Mutations at the interface with anthranilate synthase component II

The target is anthranilate synthase component II from Bacteroidota, possibly one domain of it: MQVLIIDNNDSFTYNIVNILRNIENVNFDVLLTNKISIDTLQSYDKIIISPGPGKPCDFPLLNDVITCCIKTKKPLLGVCLGHQTICEYFGGELVQLKSVIHGQKHLVQINNNSYIYKSLPANIEVGLYHSWTINPKTLPNCLEITGITSDKRLMSIKHKEYDIYGLQFHPESFMTKYGNKILENFIKI

The binder is a 91-residue minibinder, and its starting sequence is the first running best: MSEREERKIVAEEIQDVFGEILVKFFKKVGNDEELRMRLVKLDKLGGELLYDFDLEKEKKFLEMLKEELKKVEDQTVEDFEEFMKEAEKLL

Predicted structure:
């Protein structure tokens, strides 16, 4: 199994690496976004887009990555910035939060029929570190909600047709208890 | 038990203990954005310290974290930063 982690200049990428290292039969590379090309993706079975500072428009190559994953049917996971990029790619609109969320623990109701959430309880505690979110009124019809808070904040999505997943929360955070299992489930698609 | 199985157990314990320390500090600092950003940096540093993929370093870090957890109620963010700086030196 060959996995590419696209690093958007965020040291949370180290936590993703630490989790993948404990999974059997997984090889991975970490490449900065400015060091990849679409030809690079051909060597990998699955793609993970890391968290990062800024907004999706700061990383325009990521749209080409998503297009490539659709065309080749490669599973794709976007974390925080990566989630926002996926949602925006399909027509969702970003909105800036009134106050930045740095290190909050929240309960998320998940759809544990979704493959990445299999064998998990219906409610999980997650770590949040974001200043931007998707306006839920703009969520494109091709995306389904897979995780939501009790006050209706959108926390994860899946494309209805492709193995493309987005998590607004950080599965790699030490505060996300089941984050290791979520990443392991994605890798085993 | 294989080294891989032991590493997974140790990694899960680090996640549980370090996660609990972080939650306690985030609760303690409340809405102070400067202190919260400093805690986010320490969260990230935890992942950087484990990057060497070294089981003995991870076991040592876990022991340090268990002792730190006992002290958290009486500590400031500055105390936690010093703990992580000491961990960085020893690992």
């Amino acid at each position: 199994m060959q996995v590419l982690i696209i690093d958007n200049n965020d040291s949370f990428t180290y936590n993703i690496v630490n989790i993948l290292r404990n999974i059997e039969n997984v090889n991975f590379d970490v490449l900065l976004t400015n060091k990849i090309s679409i030809d690079t993706l051909q060597s990998y079975d699955k793609i993970i887009i890391s968290p990062g500072p800024g907004k999706p428009c700061d990383f325009p190559l990521l749209n080409d990555v998503i297009t490539c994953c659709i065309k080749t049917k490669k599973p794709l996971l976007g974390v925080c910035l990566g989630h926002q990029t996926i949602c925006e790619y399909f027509g969702g609109e970003l909105v800036q939060l009134k106050s930045v969320i740095h290190g909050q623990k929240h309960l998320v109701q998940i759809n544990n029929n979704s493959y990445i959430y299999k064998s998990l309880p219906a409610n999980i505690e997650v770590g949040l570190y974001h200043s931007w979110t998707i306006n839920p009124k703009t969520l494109p019809n091709c995306l389904e909600i897979t995780g939501i808070t009790s006050d209706k904040r959108l926390m994860s999505i899946k494309h209805k047709e492709y193995d493309i997943y987005g998590l607004q929360f950080h599965p790699e955070s030490f505060m996300t208890k089941y984050g290791n299992k979520i990443l392991e489930n994605f890798i085993k698609i | 038990m294989s080294e891989r199985e032991e590493r997974k157990i140790v990694a899960e314990e680090i996640q549980d203990v370090f996660g609990e320390i972080l939650v306690k500090f985030f609760k303690k600092v409340g809405n102070d954005e400067e202190l919260r950003m400093r805690l986010v940096k320490l969260d990230k540093l935890g992942g950087e310290l484990l990057y060497d993929f070294d089981l003995e370093k991870e076991k040592k870090f876990l022991e340090m974290l268990k002792e730190e957890l006992k002290k958290v109620e009486d500590q400031t963010v500055e105390d936690f930063e010093e703990f992580m700086k000491e961990a960085e030196k020893l690992l």

Every structure and every binding effect described here is computed; none has been measured.

Take L22I + Y51L on the binder. Is it worth making? In the starting design L22, on helix 1, packs against the target's M175. Y51, on helix 2, lies over Y14, V17 and R21 of the target, and its backbone hydrogen-bonds to R21.
Result: Probably not; binding is predicted to fall, and by a wide margin. The binder settles in a different pose, where I22 meets F12 and L51 meets V17 and F28. Leucine has no aromatic ring to replace tyrosine's, which may be part of the loss, though the two mutations are not separated.

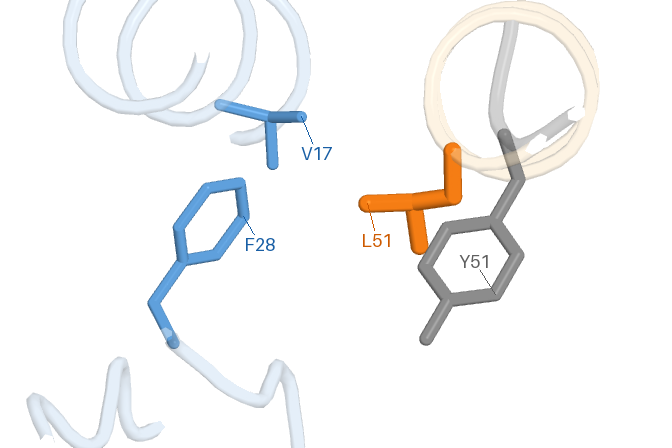
Close-up of Y51L, with the old side chain in gray, the new one in orange and the target's V17 and F28 in blue; the old binder is laid onto the new pose. Here and below, any dashes link polar atoms that lie close in one sampled model; only those that persist from model to model count as bonds in the text.

Is the A11L + L22F + F53N variant a better binder than the running best? A11, on helix 1, only grazes the target's N22. L22 sits on M175, and F53, in a loop, rests on R21.
Result: No, it is predicted to be a much poorer binder. F22 now reaches Q104 and K105 as well as M175, and N53 keeps R21. L11 gains only glancing contacts. Nearby, though, the binder's V23 loses K105 and M175, and F26 loses G103. The bulkier ring at 22 may crowd these neighbors.

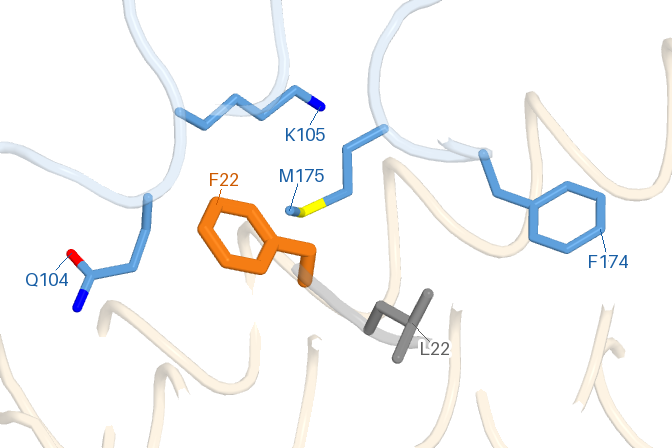
Close-up of L22F, with the target's Q104, K105, F174 and M175.

Does K8P + D43E give the target a stronger partner than the running best? K8, on helix 1, lies at the edge, near the target's N22 and E184. D43, on helix 2, packs on F12 and hydrogen-bonds to Y129.
Result: Yes, a stronger partner is predicted, so P8 and E43 are carried forward. E43 touches F12, Y129 and F174, and its side chain hydrogen-bonds to Y129, S173 and the backbone of F174. P8 packs on N22. Glutamate keeps aspartate's negative charge on a longer side chain, which probably helps it reach more partners. The share owed to P8 is unknown.

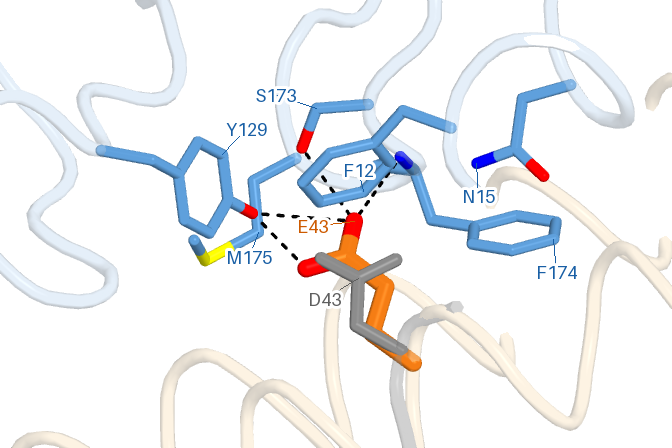
Close-up of D43E, with the target's F12, N15, Y129, S173, F174 and M175.

After F26L + E58V, does binding to the target go down? F26, on helix 1, packs on the target's G103 and M175. E58, on helix 3, forms a salt bridge with R21.
Result: Yes, it is predicted to go down, and a long way. The model gives no reliable placement for this variant, so there are no new contacts to read. Valine carries no charge and cannot pair with R21, and leucine lacks the ring of phenylalanine; either change could contribute.

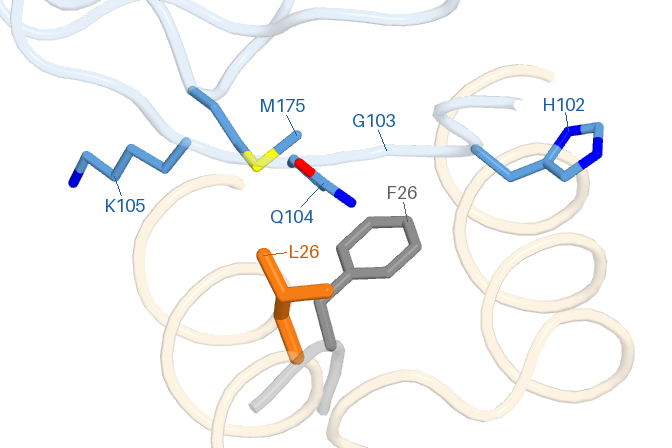
Close-up of F26L, with the target's H102, G103, Q104, K105 and M175.

Which direction does binding move with Q15M + F26I + R36A? Q15, on helix 1, packs on the target's F174 and hydrogen-bonds to the backbone of T176 and K177. F26 packs on G103 and M175. R36, on helix 2, hydrogen-bonds to the backbone of H102 and G103.
Result: Downward, and steeply, in the prediction. M15 packs on I19 and F174 without the hydrogen bonds, I26 keeps both of its neighbors, and A36 hardly reaches H102. Alanine's short, nonpolar side chain cannot replace arginine's hydrogen bonds, a likely part of the cost.

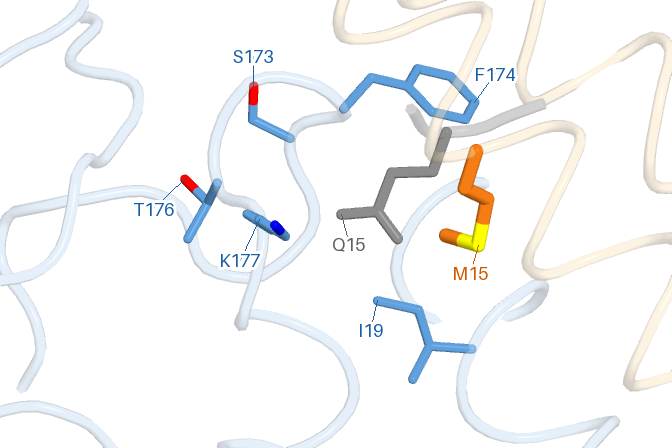
Close-up of Q15M, with the target's I19, S173, F174, T176 and K177.

Would you classify the effect of E43D + K44Q on binding as increased, decreased or unchanged? E43 holds the contacts with F12, Y129, S173 and F174 described above. Its neighbor K44 packs on the target's S11 and F12 and forms a salt bridge with D10.
Result: Decreased, strongly, by prediction. D43 still hydrogen-bonds to Y129, S173 and the backbone of F174, and adds N15, but no longer packs on Y129 or F174. Q44 stays against S11 and F12. Glutamine is neutral, so the salt bridge with D10 is gone, which may explain some of the fall.

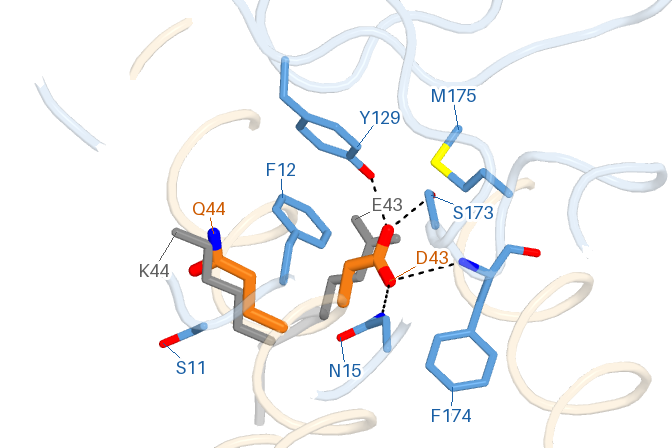
Close-up of E43D and K44Q, with the target's S11, F12, N15, Y129, S173, F174 and M175.

What about P8F + E48L: worth it? P8 packs on the target's N22. E48, on helix 2, packs on Y14 and hydrogen-bonds to S11.
Result: Probably not; a large drop in binding is predicted. F8 still packs on N22 and L48 still packs on Y14, but the hydrogen bond to S11 disappears, as does K44's salt bridge with D10. Q15 even gains a hydrogen bond to N180. These contacts do not settle which mutation does the damage.

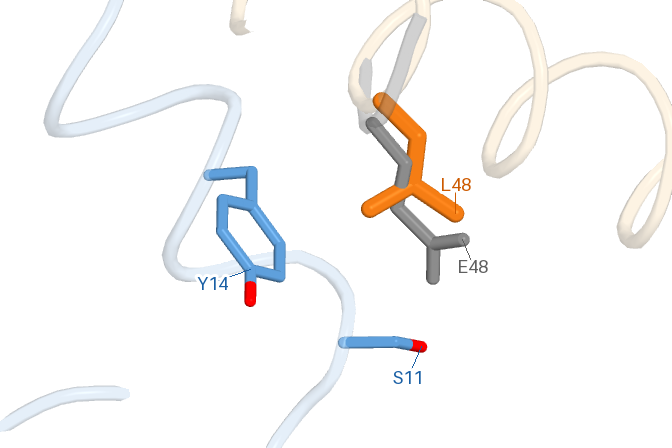
Close-up of E48L, with the target's S11 and Y14.

Is the R36Y + E43Q + K44E version a better binder than the running best? All three residues are on helix 2. R36 holds the backbone of the target's H102 and G103, E43 bonds around Y129, S173 and F174, and K44 pairs with D10.
Result: No, a far poorer one is predicted. No trustworthy pose comes out, so the new contacts are unknown. One plausible problem is charge: K44E would place a negative side chain where a positive one had faced the negative D10.

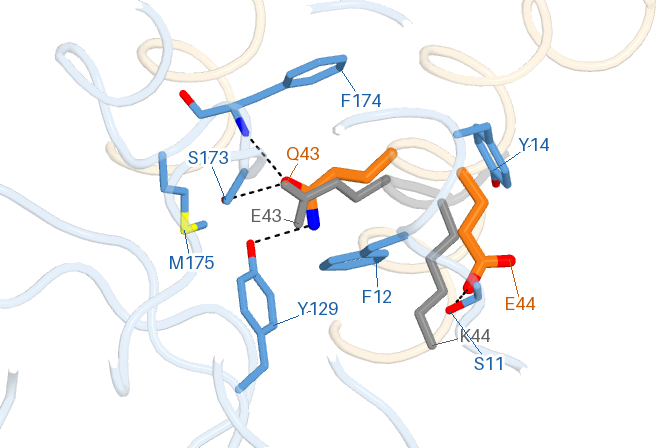
Close-up of E43Q and K44E, with the target's S11, F12, Y14, Y129, S173, F174 and M175.

Could D16K + V23I + M37Y make a stronger partner than the running best? D16, on helix 1, just brushes the target's K177. V23, also on helix 1, packs on K105 and M175, while M37, on helix 2, packs on H102.
Result: No, a much weaker one is predicted. K16 finds no lasting contact, and I23 and Y37 keep the same neighbors as before. Elsewhere, L22 loses F174 and E33 loses its hydrogen bond to H102. The contacts do not show why so much is lost.

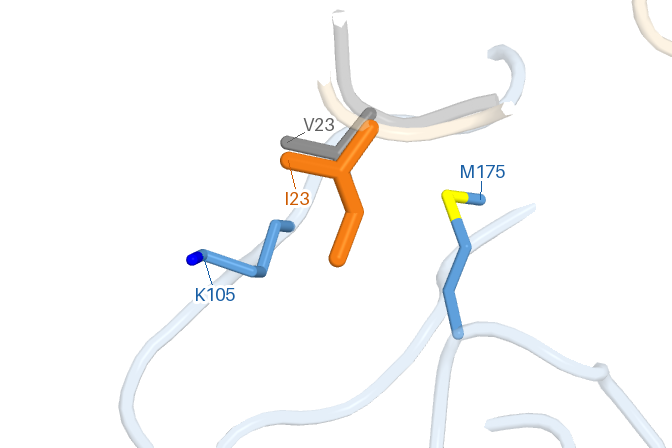
Close-up of V23I, with the target's K105 and M175.

After Q15Y + R36H, is binding going down? Q15 packs on the target's F174 and hydrogen-bonds to the backbone of T176 and K177. R36 hydrogen-bonds to the backbone of H102 and G103.
Result: Yes, it is predicted to go down sharply. Y15 packs on I19 and F174 and hydrogen-bonds to the backbone of N15, while H36 scarcely meets H102. Histidine is shorter than arginine, so it may fail to reach the backbone that arginine held.

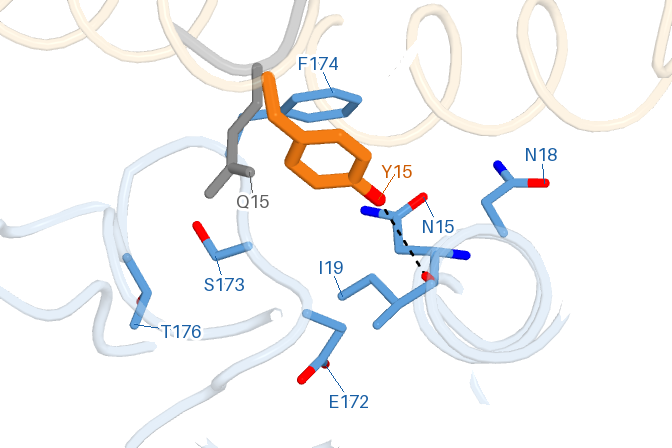
Close-up of Q15Y, with the target's N15, N18, I19, E172, S173, F174 and T176.

Which way does binding move with A11F + D16K + M37K? A11 makes slight contact with the target's N22, D16 makes slight contact with K177, and M37 packs on H102.
Result: Upward, by prediction, so F11, K16 and K37 join the running best. F11 now packs on N18, I19 and N22. K16 has no steady partner, and K37 stays on H102. A large aromatic side chain probably fills space that alanine left open, though the variant does not isolate it.

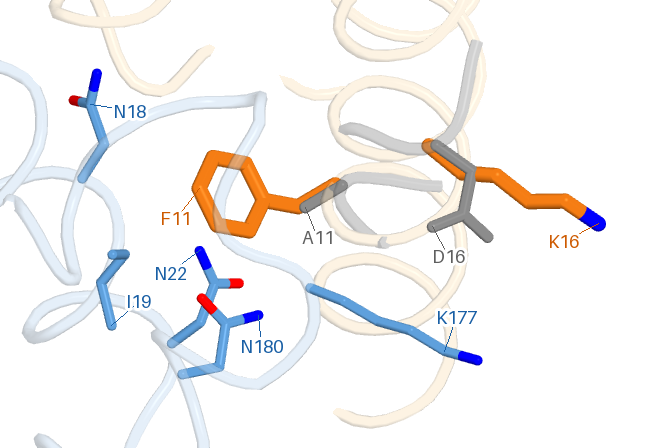
Close-up of A11F and D16K, with the target's N18, I19, N22, K177 and N180.

Is the effect of E12Q + G19K increased, decreased or unchanged binding? Both residues are on helix 1. E12 lies loosely beside the target's N180, and G19 skims F174 and M175.
Result: Decreased, by a large predicted margin. Q12 loses its slight contact. K19 gains a salt bridge with E125 and packs on F174 and M175, yet L22 loses F174, V23 loses K105, and R36 loses its bond to the backbone of G103. A long side chain where glycine had none may disturb those neighbors.

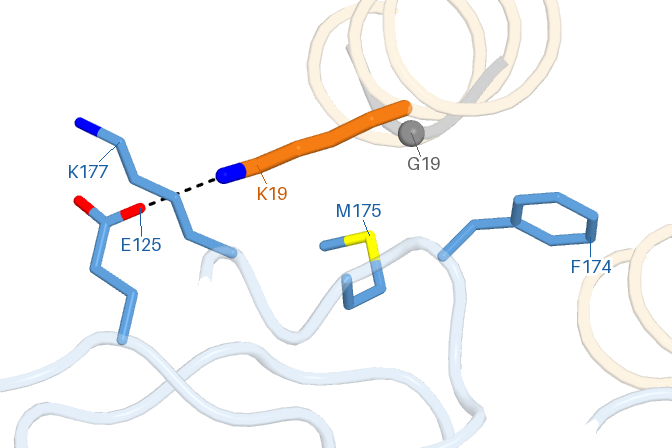
Close-up of G19K, with the target's E125, F174, M175 and K177.

Thinking about F11Q + E43N + F53Y: worth it? F11 packs on the target's N18, I19 and N22, E43 bonds to Y129, S173 and the backbone of F174, and F53 rests on R21.
Result: Probably not; binding is predicted to fall heavily. The variant has no dependable pose, so its contacts cannot be compared. Asparagine is shorter than glutamate and uncharged, and glutamine is a polar stand-in for a greasy ring; both may count against it.

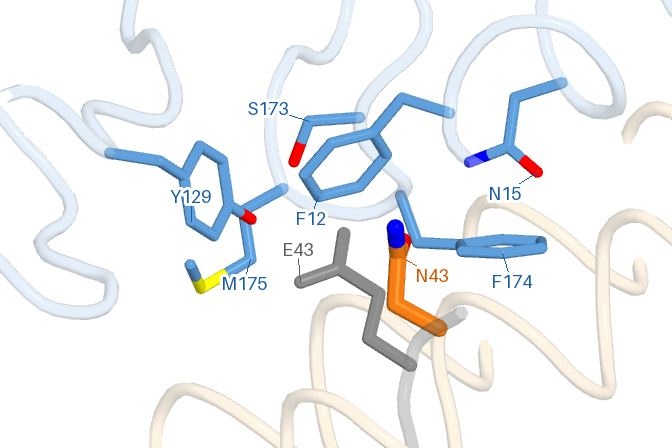
Close-up of E43N, with the variant laid onto the earlier design's pose and the target's F12, N15, Y129, S173, F174 and M175.

Is L22F + V40F + Y51T a better binder than the running best? L22 packs on the target's F174 and M175, V40 on H102 and Y129, and Y51 on Y14, V17 and R21, with its backbone bonded to R21.
Result: No, it is predicted to be a far poorer one. Again the model offers no clear pose. Threonine is small and has no ring to cover Y14 and V17, which may matter, but the two added phenylalanines cannot be ruled out.

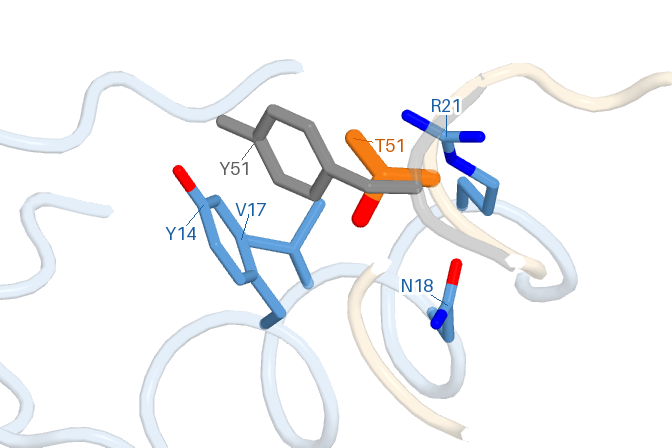
Close-up of Y51T, with the target's Y14, V17, N18 and R21.

Does G46V + Y51A give the target a stronger partner? G46, on helix 2, comes just within reach of F174. Y51 covers Y14, V17 and R21.
Result: No, a weaker one is predicted, though the fall is plain rather than large. A51 keeps Y14 and the backbone hydrogen bond to R21 but loses its packing on V17 and R21. V46 packs on F174, while L22 and L50 let go of it. Alanine is simply too small to cover what tyrosine covered, a likely reason.

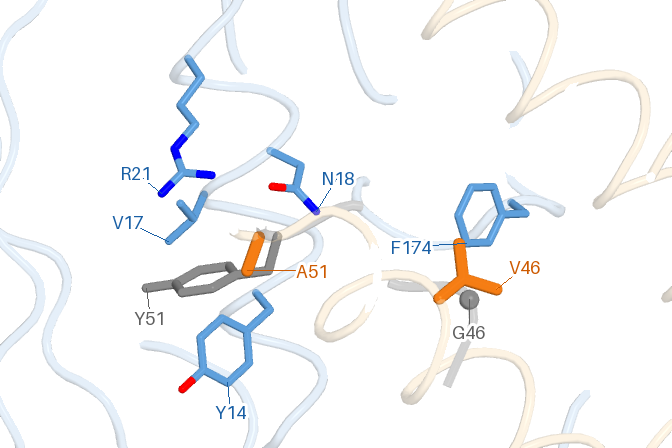
Close-up of Y51A and G46V, with the target's Y14, V17, N18, R21 and F174.

After Q15K + L22F + Y51A, does binding go down? Q15 packs on the target's F174 and hydrogen-bonds to N180, L22 packs on F174 and M175, and Y51 covers Y14, V17 and R21.
Result: Yes, far down, in the prediction. No believable pose emerges, so the contacts cannot say which mutation matters most. The loss of tyrosine's bulk at 51 is one likely contributor.

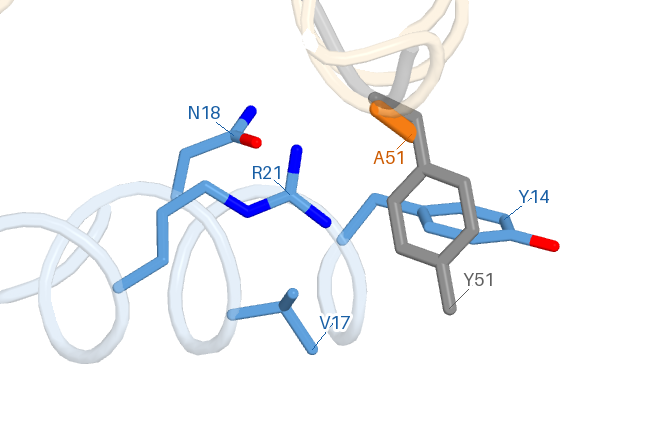
Close-up of Y51A, with the target's Y14, V17, N18 and R21.

Which direction does binding move with E48M + D54T? E48 packs on the target's Y14. D54, in a loop, has no steady contact with the target.
Result: Upward, by prediction, so M48 and T54 are carried forward. M48 packs on S11 as well as Y14, while T54 still touches nothing. Methionine's long, nonpolar side chain probably suits packing beside Y14, and the contacts point to it more than to T54, without proving it.

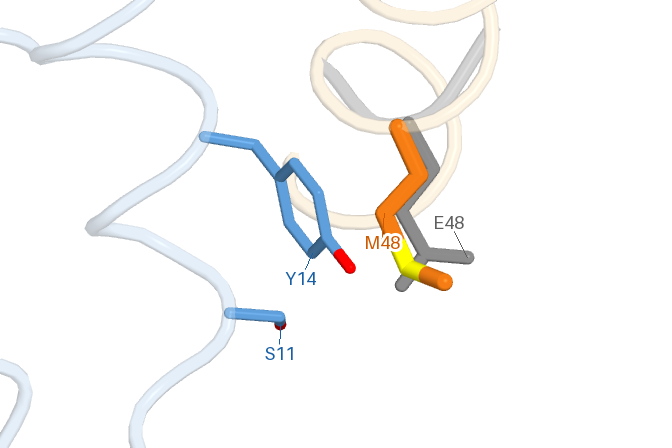
Close-up of E48M, with the target's S11 and Y14.

That last variant is the overall best, predicted to bind far more strongly than the starting design. It carries K8P, A11F, D16K, M37K, D43E, E48M and D54T: MSEREERPIVFEEIQKVFGEILVKFFKKVGNDEELRKRLVKLEKLGGMLLYDFTLEKEKKFLEMLKEELKKVEDQTVEDFEEFMKEAEKLL

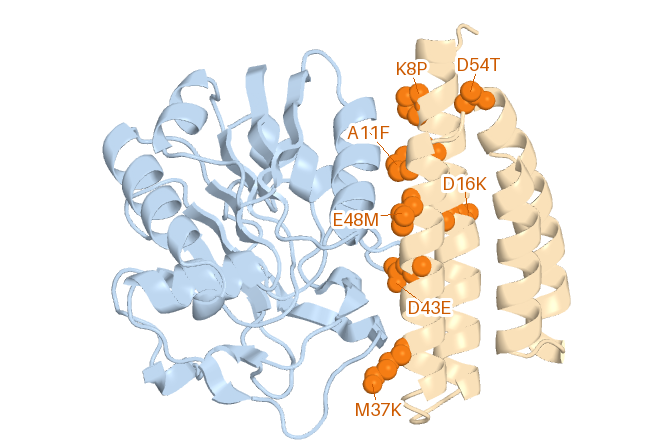
The whole final complex, with the target in pale blue, the binder in pale orange, and the side chains that differ from the start as orange spheres.

So what does this target want from a binder? The predictions favor a greasy helix 1 flanked by precise polar contacts. Position 11 does best with a large aromatic side chain against N18, I19 and N22; leucine and glutamine appear only in variants that fall. Leucine at 22 and phenylalanine at 26 face F174, M175 and G103, and no variant that replaces either improves, even with another greasy residue.

On helix 2, position 43 favors glutamate: it needs both the negative charge and the length to serve Y129, S173 and F174. Position 44 favors a positive lysine opposite D10, and position 36 an arginine that can hold the backbone of H102 and G103. Position 51 favors tyrosine over Y14 and V17, since leucine, threonine and alanine all come with losses. Position 48 accepts methionine, but the variant with leucine there falls, so being greasy is not enough. Glutamine at 15 is also best kept.

Avoid reversing the charge near D10, trimming the side chains at 36 and 51, and adding bulk at glycines 19 and 46. A new contact is no guarantee: G19K gains a salt bridge in a variant that falls far. Nearly all of these mutations were tried in company, so each lesson is a lean in the predictions, not an isolated effect.